# Designing a nanobody against the copper resistance protein CopC

An arginine, with its long side chain and positively charged tip, stood out at the site studied here on bacterial copper resistance protein CopC. The site consisted mainly of strands, with a proline and several nonpolar residues among the polar ones. The binder was a 112-residue nanobody.

Target sequence: MTAIAVTLITIPRVASAHAVLMRSLPAANSTVHGPDVPVTIQFNSRVDSARSTLLLSMPGGEAKPLVLEKQTAPDTLTTHATQLTPGKYAIRWQVLATDGHITRGQISFAVQ

Starting nanobody: EVQLVESGGGLVQAGGSLRLSCVASGITISSNVMAWYRQPPGNERDWVATIDGTKPSYADSVKGRFTVSRDNAKNTLYLQMNSLEPEDTATYYCWDFNHNIWGQGTLVTVSS

A model of the two together, with the target as the first chain:
Amino acid sequence: MTAIAVTLITIPRVASAHAVLMRSLPAANSTVHGPDVPVTIQFNSRVDSARSTLLLSMPGGEAKPLVLEKQTAPDTLTTHATQLTPGKYAIRWQVLATDGHITRGQISFAVQ
Amino acid sequence: EVQLVESGGGLVQAGGSLRLSCVASGITISSNVMAWYRQPPGNERDWVATIDGTKPSYADSVKGRFTVSRDNAKNTLYLQMNSLEPEDTATYYCWDFNHNIWGQGTLVTVSS
Repeated sequence: MTAIAVTLITIPRVASAHAVLMRSLPAANSTVHGPDVPVTIQFNSRVDSARSTLLLSMPGGEAKPLVLEKQTAPDTLTTHATQLTPGKYAIRWQVLATDGHITRGQISFAVQ
Repeated sequence: EVQLVESGGGLVQAGGSLRLSCVASGITISSNVMAWYRQPPGNERDWVATIDGTKPSYADSVKGRFTVSRDNAKNTLYLQMNSLEPEDTATYYCWDFNHNIWGQGTLVTVSS
């Protein structure tokens, strides 16, 4: 009598198009050179730049929106942050995925 | 159920002052990133000011003339606009970054 243990690897059904951050430039917790920092944020699915927002949090506690460039890839948002002085920054992102779900996150980095 | 309602707009002479209010209902704004945007006639919506906690940020064109603040007890965001110029003529919008919600706007007209 042979007992077969079947291990089901259940891949979660990602039926929803929730946006998950896949990669960023600047990379999380990295240090980059200013004063002009190119920003690229790539997700696992399509995002709508017209319905998405990036806020730059600055060392003094100010927060200002970053102007998104015209999308060249449907899963990617691009912009640049200019006139950055040395210090700790964060990009606070909010995107609308194709399923209508809003997803938020943060990318911390430093400028030297 | 959730809304932002701006008020306080109107016609004012150049050099004058106005205070805009944005009353939030259905959400609490006390710890949110809140902003003011404006849309001049025939133009795109422009960032004016942001408040994150108690820390304001301003577009260069309004710095020193406009002050953003909030009253957490009244769940209200304010924009004090001083030394108004004809170029400040626009519909002013309140925006909640955390919920991605816009008000319907209040018109400010600055005559020369």

All structures and changes in binding described here were computed, and none was checked by measurement. Residues are numbered sequentially along each chain, without an antibody numbering scheme.

At the start, the binder's CDR2 loop met target residues G61 to A63 and R92. Framework residues Y37 and W47 lay against target P65, while CDR3 reached target T53, L55, Q94 and R104. Each candidate carried mutations in the binder and was compared with the template, the best design up to that point.

## 1. S57Y/F97L

S57 in CDR2 rested against target E62 and hydrogen-bonded to the backbone of target A63. F97 in CDR3 touched target T53, L55 and Q94, with a backbone hydrogen bond to the last. The candidate ranked far worse and could not be placed reliably on CopC. Tyrosine may have crowded the serine's position, but the two effects could not be separated.

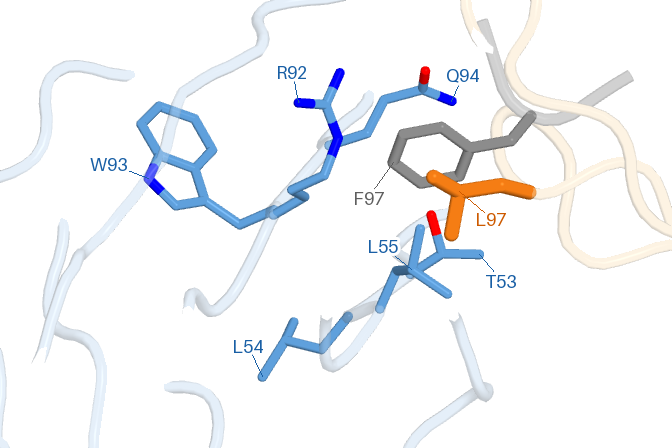
F97L beside target T53, L55 and Q94, with the old side chain in gray, the new one in orange and target residues in blue. The close-ups each come from a single predicted structure, whose polar contacts are dashed; the discussion ignores those that don't recur across predictions.

## 2. V33E

V33 in CDR1 made a nonpolar contact with target L55. With glutamate there, predicted binding was much weaker, and no dependable arrangement emerged. A charge placed against leucine would probably lose water without gaining a polar partner.

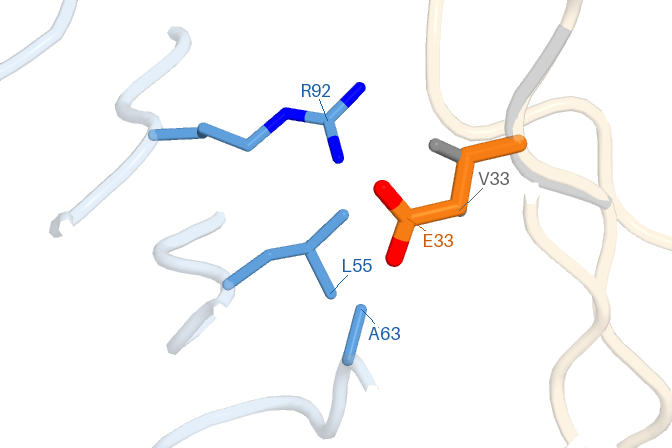
V33E, overlaid on the template's pose, with target L55, A63 and R92.

## 3. V33I/D52E

V33 touched target L55, and D52 in CDR2 formed a salt bridge with target R92. This pair came out ahead in the prediction and became the template.

E52 kept the salt bridge, while I33 had no consistent contact. Binder Y37 gained a hydrogen bond to the backbone of target P65 and a contact with target V67. Binder W47 reached target M58, and binder K55 stopped packing against target G61. The longer acid may have let the framework settle more closely, although neither mutation was isolated.

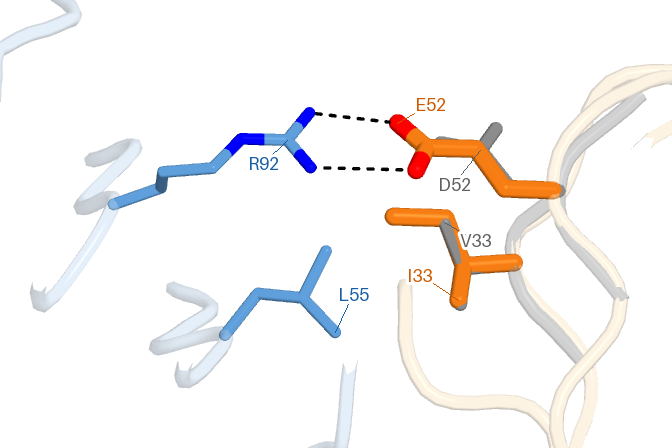
V33I/D52E with target L55 and R92, the earlier binder overlaid on the candidate's pose.

## 4. P56T/S57R

P56 in CDR2 had no regular partner, whereas S57 met target E62 and A63. The modelled interface deteriorated sharply, leaving the binder's position uncertain. Removing proline may have loosened the loop, or arginine may have fitted poorly despite the acid nearby.

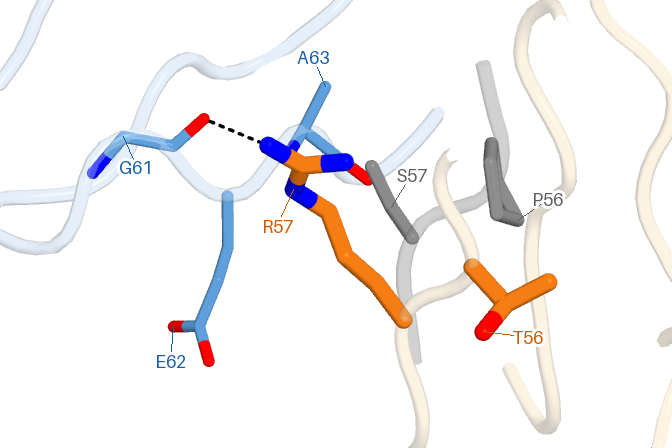
P56T/S57R near target G61, E62 and A63.

## 5. E52D/P56F

E52 paired with target R92, and P56 made no lasting contact. The combination was computed to be strongly unfavorable, with no credible complex. Aspartate had supported the salt bridge in the starting design, so suspicion fell more on exchanging the loop's rigid proline for a bulky aromatic residue.

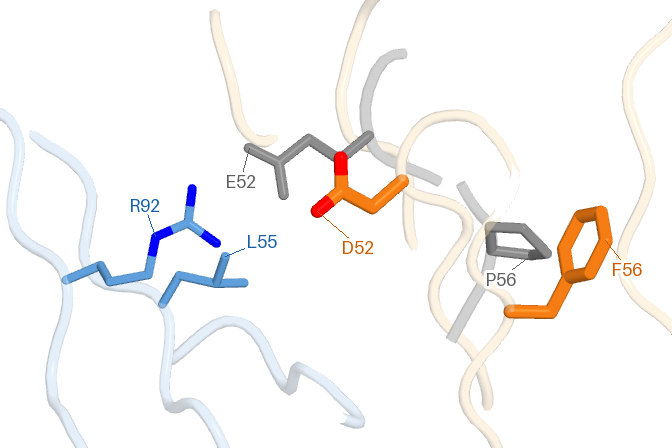
E52D/P56F with target L55 and R92.

## 6. Y58L

Y58 in CDR2 only grazed target E62. The leucine candidate ranked worse, although L58 kept the same marginal contact. The contacts did not explain the loss.

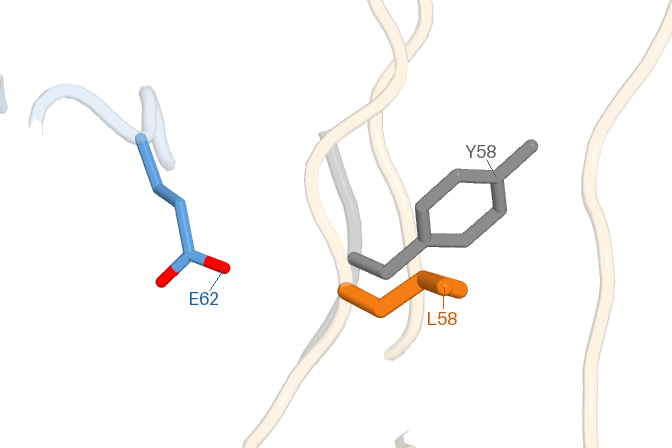
Y58L next to target E62.

## 7. S57H

S57 lay against target E62 and bonded to the backbone of target A63. Predicted binding was essentially unchanged with histidine, and the template kept serine.

H57 preserved both interactions, added a hydrogen bond to target E62 and packed against target A63. Binder K55 lost a hydrogen bond to the backbone of target G61. A larger side chain could therefore be accommodated, perhaps because this one was polar and still fairly compact.

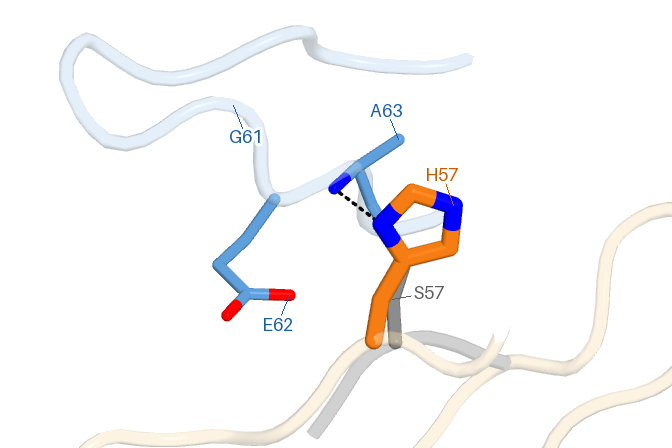
S57H beside target G61, E62 and A63.

## 8. S30G

S30 in CDR1 had no steady partner on CopC. The glycine candidate came out ahead in the prediction and was carried forward. G30 made no steady contact either, so any explanation was indirect: glycine permits backbone angles that might have eased the loop's shape.

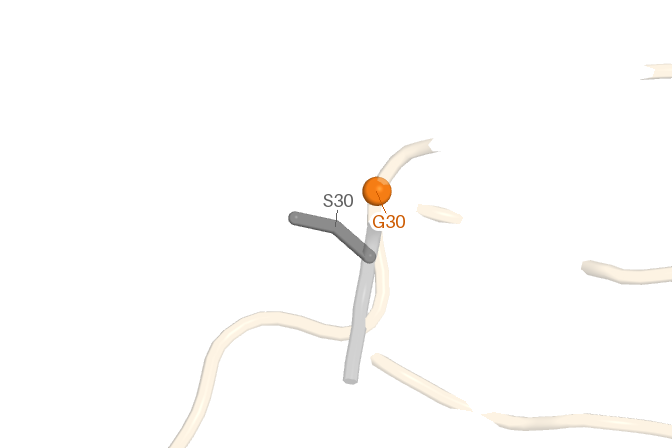
S30G, with no target residue close enough to be drawn.

## 9. A35Y/E52R

A35 in CDR1 just brushed target P65, and E52 held the salt bridge to target R92. This candidate fell far behind in the prediction and had no reliable placement. Arginine would face another positive charge, while tyrosine might overfill the space beside the proline. Either could have been enough.

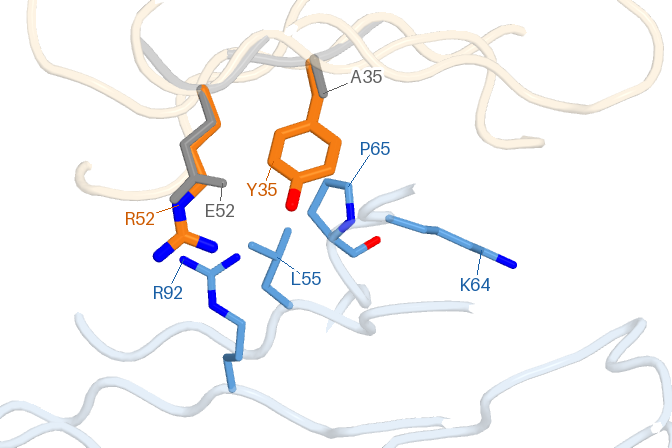
A35Y/E52R, overlaid on the template's pose, with target L55, K64, P65 and R92.

## 10. T50Y/S57L

T50 in CDR2 and S57 both hydrogen-bonded to the backbone of target A63. T50 also touched target P65, and in this template S57 bonded to target E62 as well. Predicted binding was far weaker, and the complex was poorly defined. Removing two small hydroxyl side chains together probably disrupted the close polar fit along that strand.

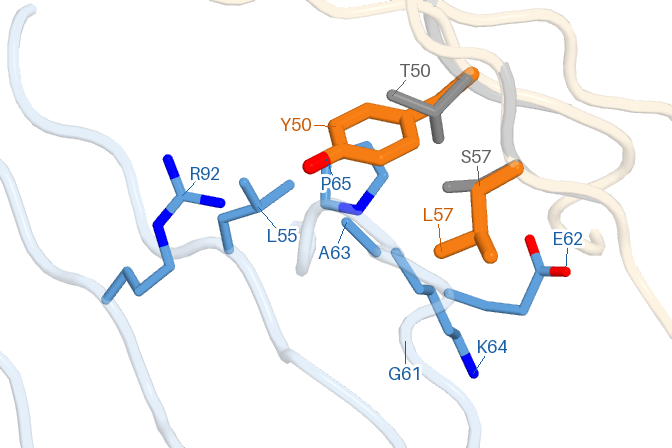
T50Y/S57L, overlaid on the template's pose, with target E62, A63 and P65 among the residues drawn.

## 11. S57R

Here arginine alone replaced the serine that bonded to target E62 and A63. The mutation was computed to be highly unfavorable, and no convincing pose remained. Since histidine had been tolerated, arginine's length or charge was a likelier problem than any increase in size. This mutation might also have sufficed to explain candidate 4.

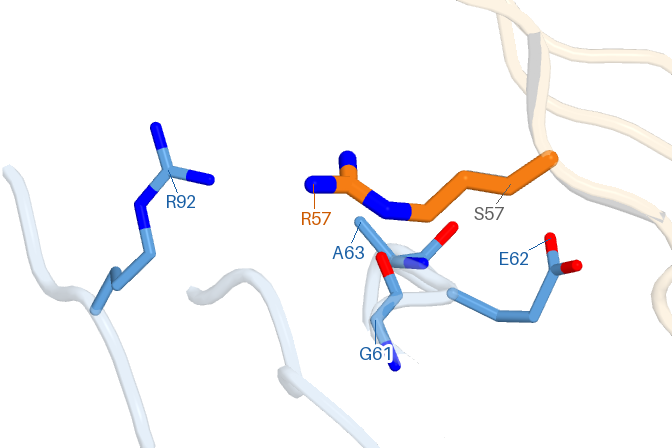
S57R, overlaid on the template's pose, with target G61, E62, A63 and R92.

## 12. E52W/T54G

E52 paired with target R92, while T54 in CDR2 had no persistent contact. The candidate ranked far worse, with no trustworthy binding arrangement. Tryptophan removed the negative charge and added a large ring system, making it the more plausible cause.

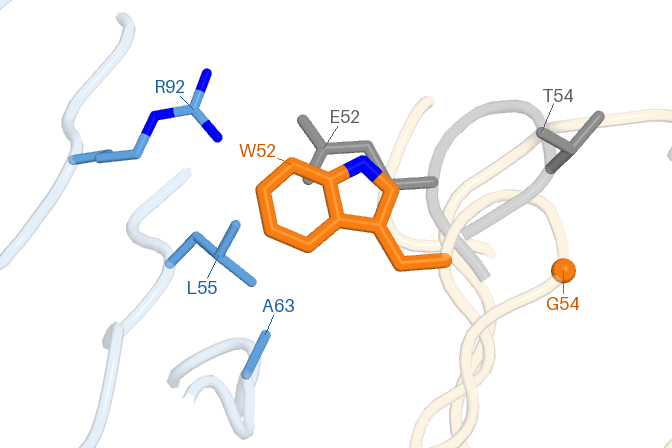
E52W/T54G near target L55, A63 and R92.

## 13. E52W/S57G

These mutations replaced both the partner of target R92 and the serine bonded to target E62 and A63. The modelled interface deteriorated severely, and the binder found no clear position. Two polar anchors had been removed at once, so their shares of the loss were unknown.

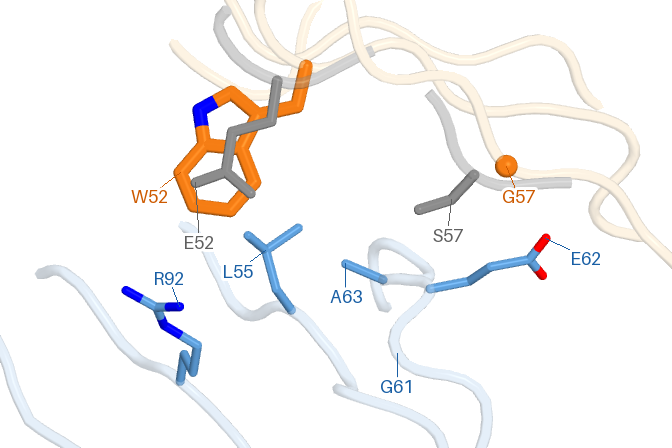
E52W/S57G with target L55, E62, A63 and R92 among the residues drawn.

## 14. F97V

In this template, F97 lay against target T53, L54, L55 and P65. Predicted binding was much stronger with valine, and this candidate became the template.

V97 touched only target T53 and P65, but binder A35 now packed against the proline too. The aromatic ring may have held the surfaces apart, with the smaller branched side chain allowing a closer fit.

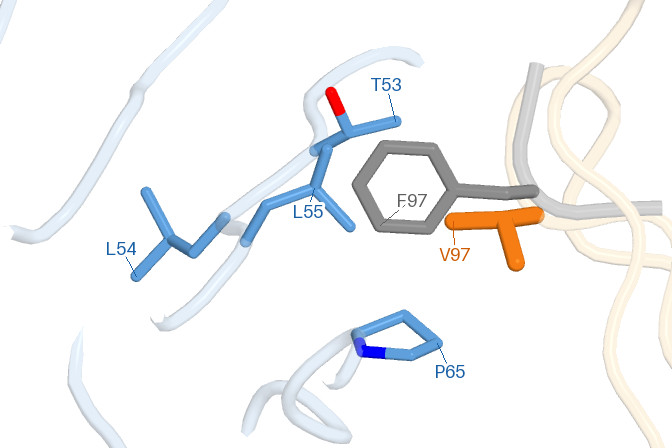
F97V beside target T53, L54, L55 and P65.

## 15. T54G

T54 had no consistent contact with CopC. On its own, the glycine mutation ranked about level with the template and was not retained.

G54 also lacked a partner. Binder W47 lost contacts with target A63 and P65, and binder S57 lost its hydrogen bond to target E62, at no evident cost. This tolerance pointed toward E52W as the problem in candidate 12.

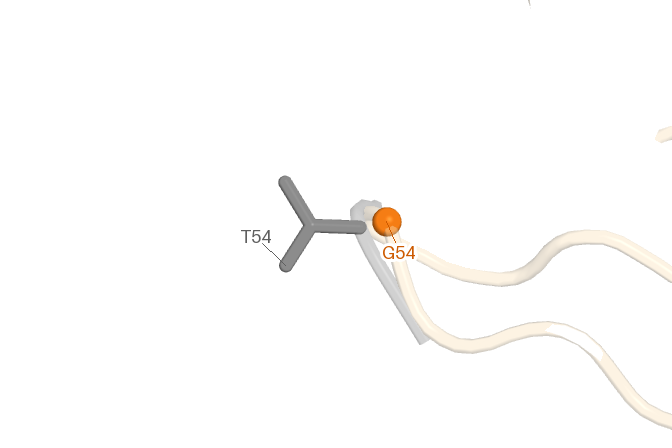
T54G, with no target residue near enough to be drawn.

## 16. I33F/N100F

I33 now packed against target L55, and N100 in CDR3 skimmed target A50. The double mutant came out far behind in the prediction.

F33 still touched target L55, and F100 spread across target A50, R51, S52 and T53. The same W47 and S57 contacts disappeared as in candidate 15, so those losses were an unlikely explanation. One or both rings may have strained the fit despite the wider contact.

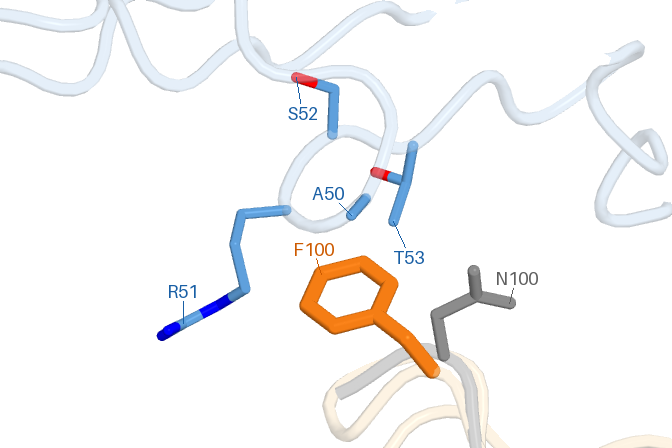
N100F against target A50, R51, S52 and T53.

## 17. E52W/V97F

E52 touched target L55 besides pairing with target R92, and V97 met target T53 and P65. The candidate ranked far worse and yielded no dependable complex. It removed the acid and reversed a large predicted gain, so both mutations probably contributed.

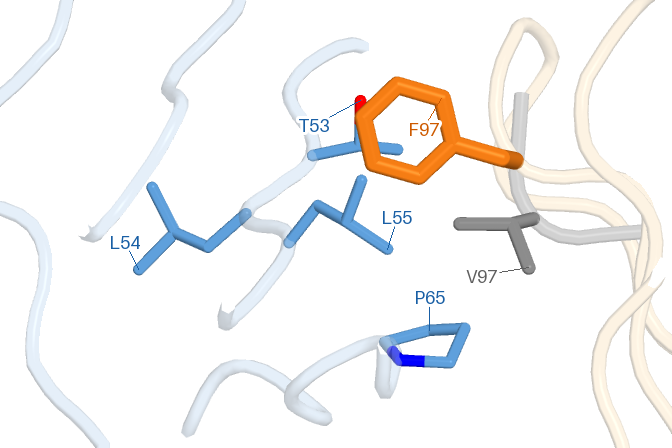
V97F near target T53, L54, L55 and P65.

## 18. Y58K

Y58 now hydrogen-bonded to target E62 through its own backbone. Lysine left predicted binding about the same, and tyrosine was kept.

K58 made only a glancing contact with that glutamate, forming no salt bridge, and binder W47 lost contact with target P65. Given the earlier leucine result, this position may have suited side chains with a polar end.

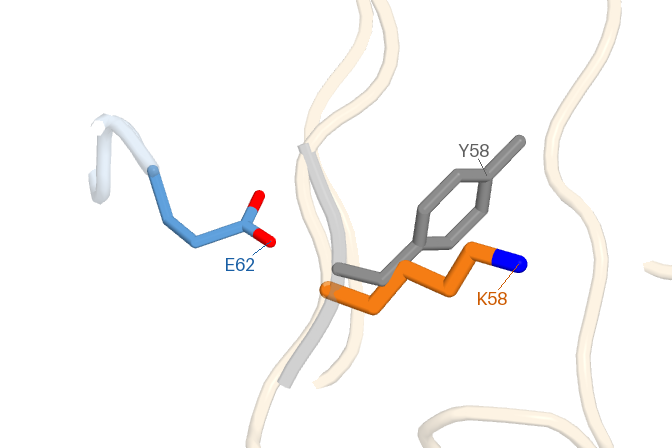
Y58K next to target E62.

## 19. T50E

T50 bonded to the backbone of target A63 and rested against target P65. Glutamate was computed to be very unfavorable, and the binder could not be positioned reliably. Its carboxylate could not donate a hydrogen bond as threonine's hydroxyl could, and it may have been too long and charged for this space.

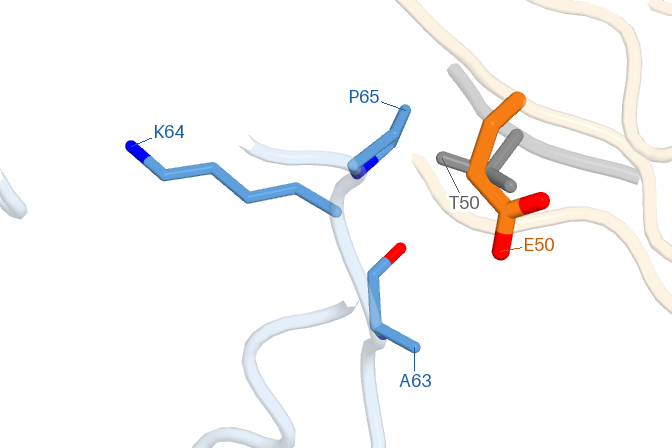
T50E beside target A63, K64 and P65.

## What the predictions favored

Candidate 14 was the best overall, carrying S30G/V33I/D52E/F97V. It ranked far better than the starting nanobody, and its interface was modelled with confidence.

Final nanobody: EVQLVESGGGLVQAGGSLRLSCVASGITIGSNIMAWYRQPPGNERDWVATIEGTKPSYADSVKGRFTVSRDNAKNTLYLQMNSLEPEDTATYYCWDVNHNIWGQGTLVTVSS

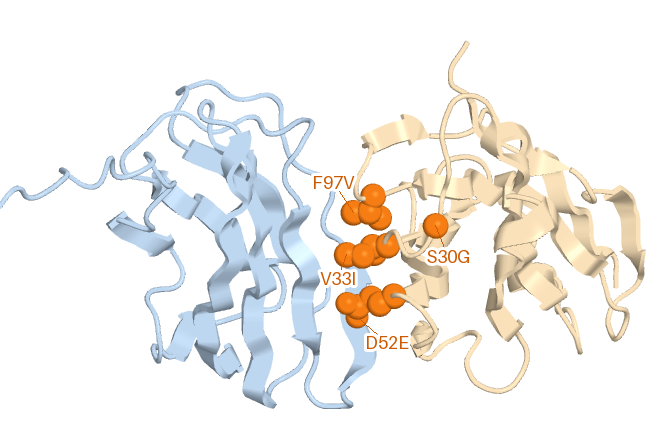
The final complex, with CopC in pale blue, the binder in pale orange and the side chains that differ from the start as orange spheres.

Target P65 lay at the center of the modelled interface, surrounded by binder A35, Y37, W47, T50, W95 and V97. Binder Y37, W95 and W102 covered target V67, and W47 reached target M58. These aromatic residues were never varied, so only their contacts argued for keeping them. Nearby, the predictions favored compact nonpolar side chains: valine at binder position 97, and valine or isoleucine at 33, facing target L55.

Along target E62 and A63, the predictions favored the small hydrogen-bonding side chains of binder T50 and S57, with histidine tolerated at 57. Binder K63 added a salt bridge to target E62. Every design that kept a reliable pose had an acid at binder position 52, opposite target R92. Glycine was preferred to serine at binder position 30, for reasons the contacts did not reveal.

The clearest mutations to avoid were glutamate at binder positions 33 and 50, arginine at 57 and, less severely, leucine at 58. Replacing binder P56 or adding aromatic bulk at 33, 35, 50, 52, 57 or 100 also looked risky, though only paired mutations supported this. Overall, the predictions favored a close fit with matched polar groups over larger side chains that simply touched more of CopC.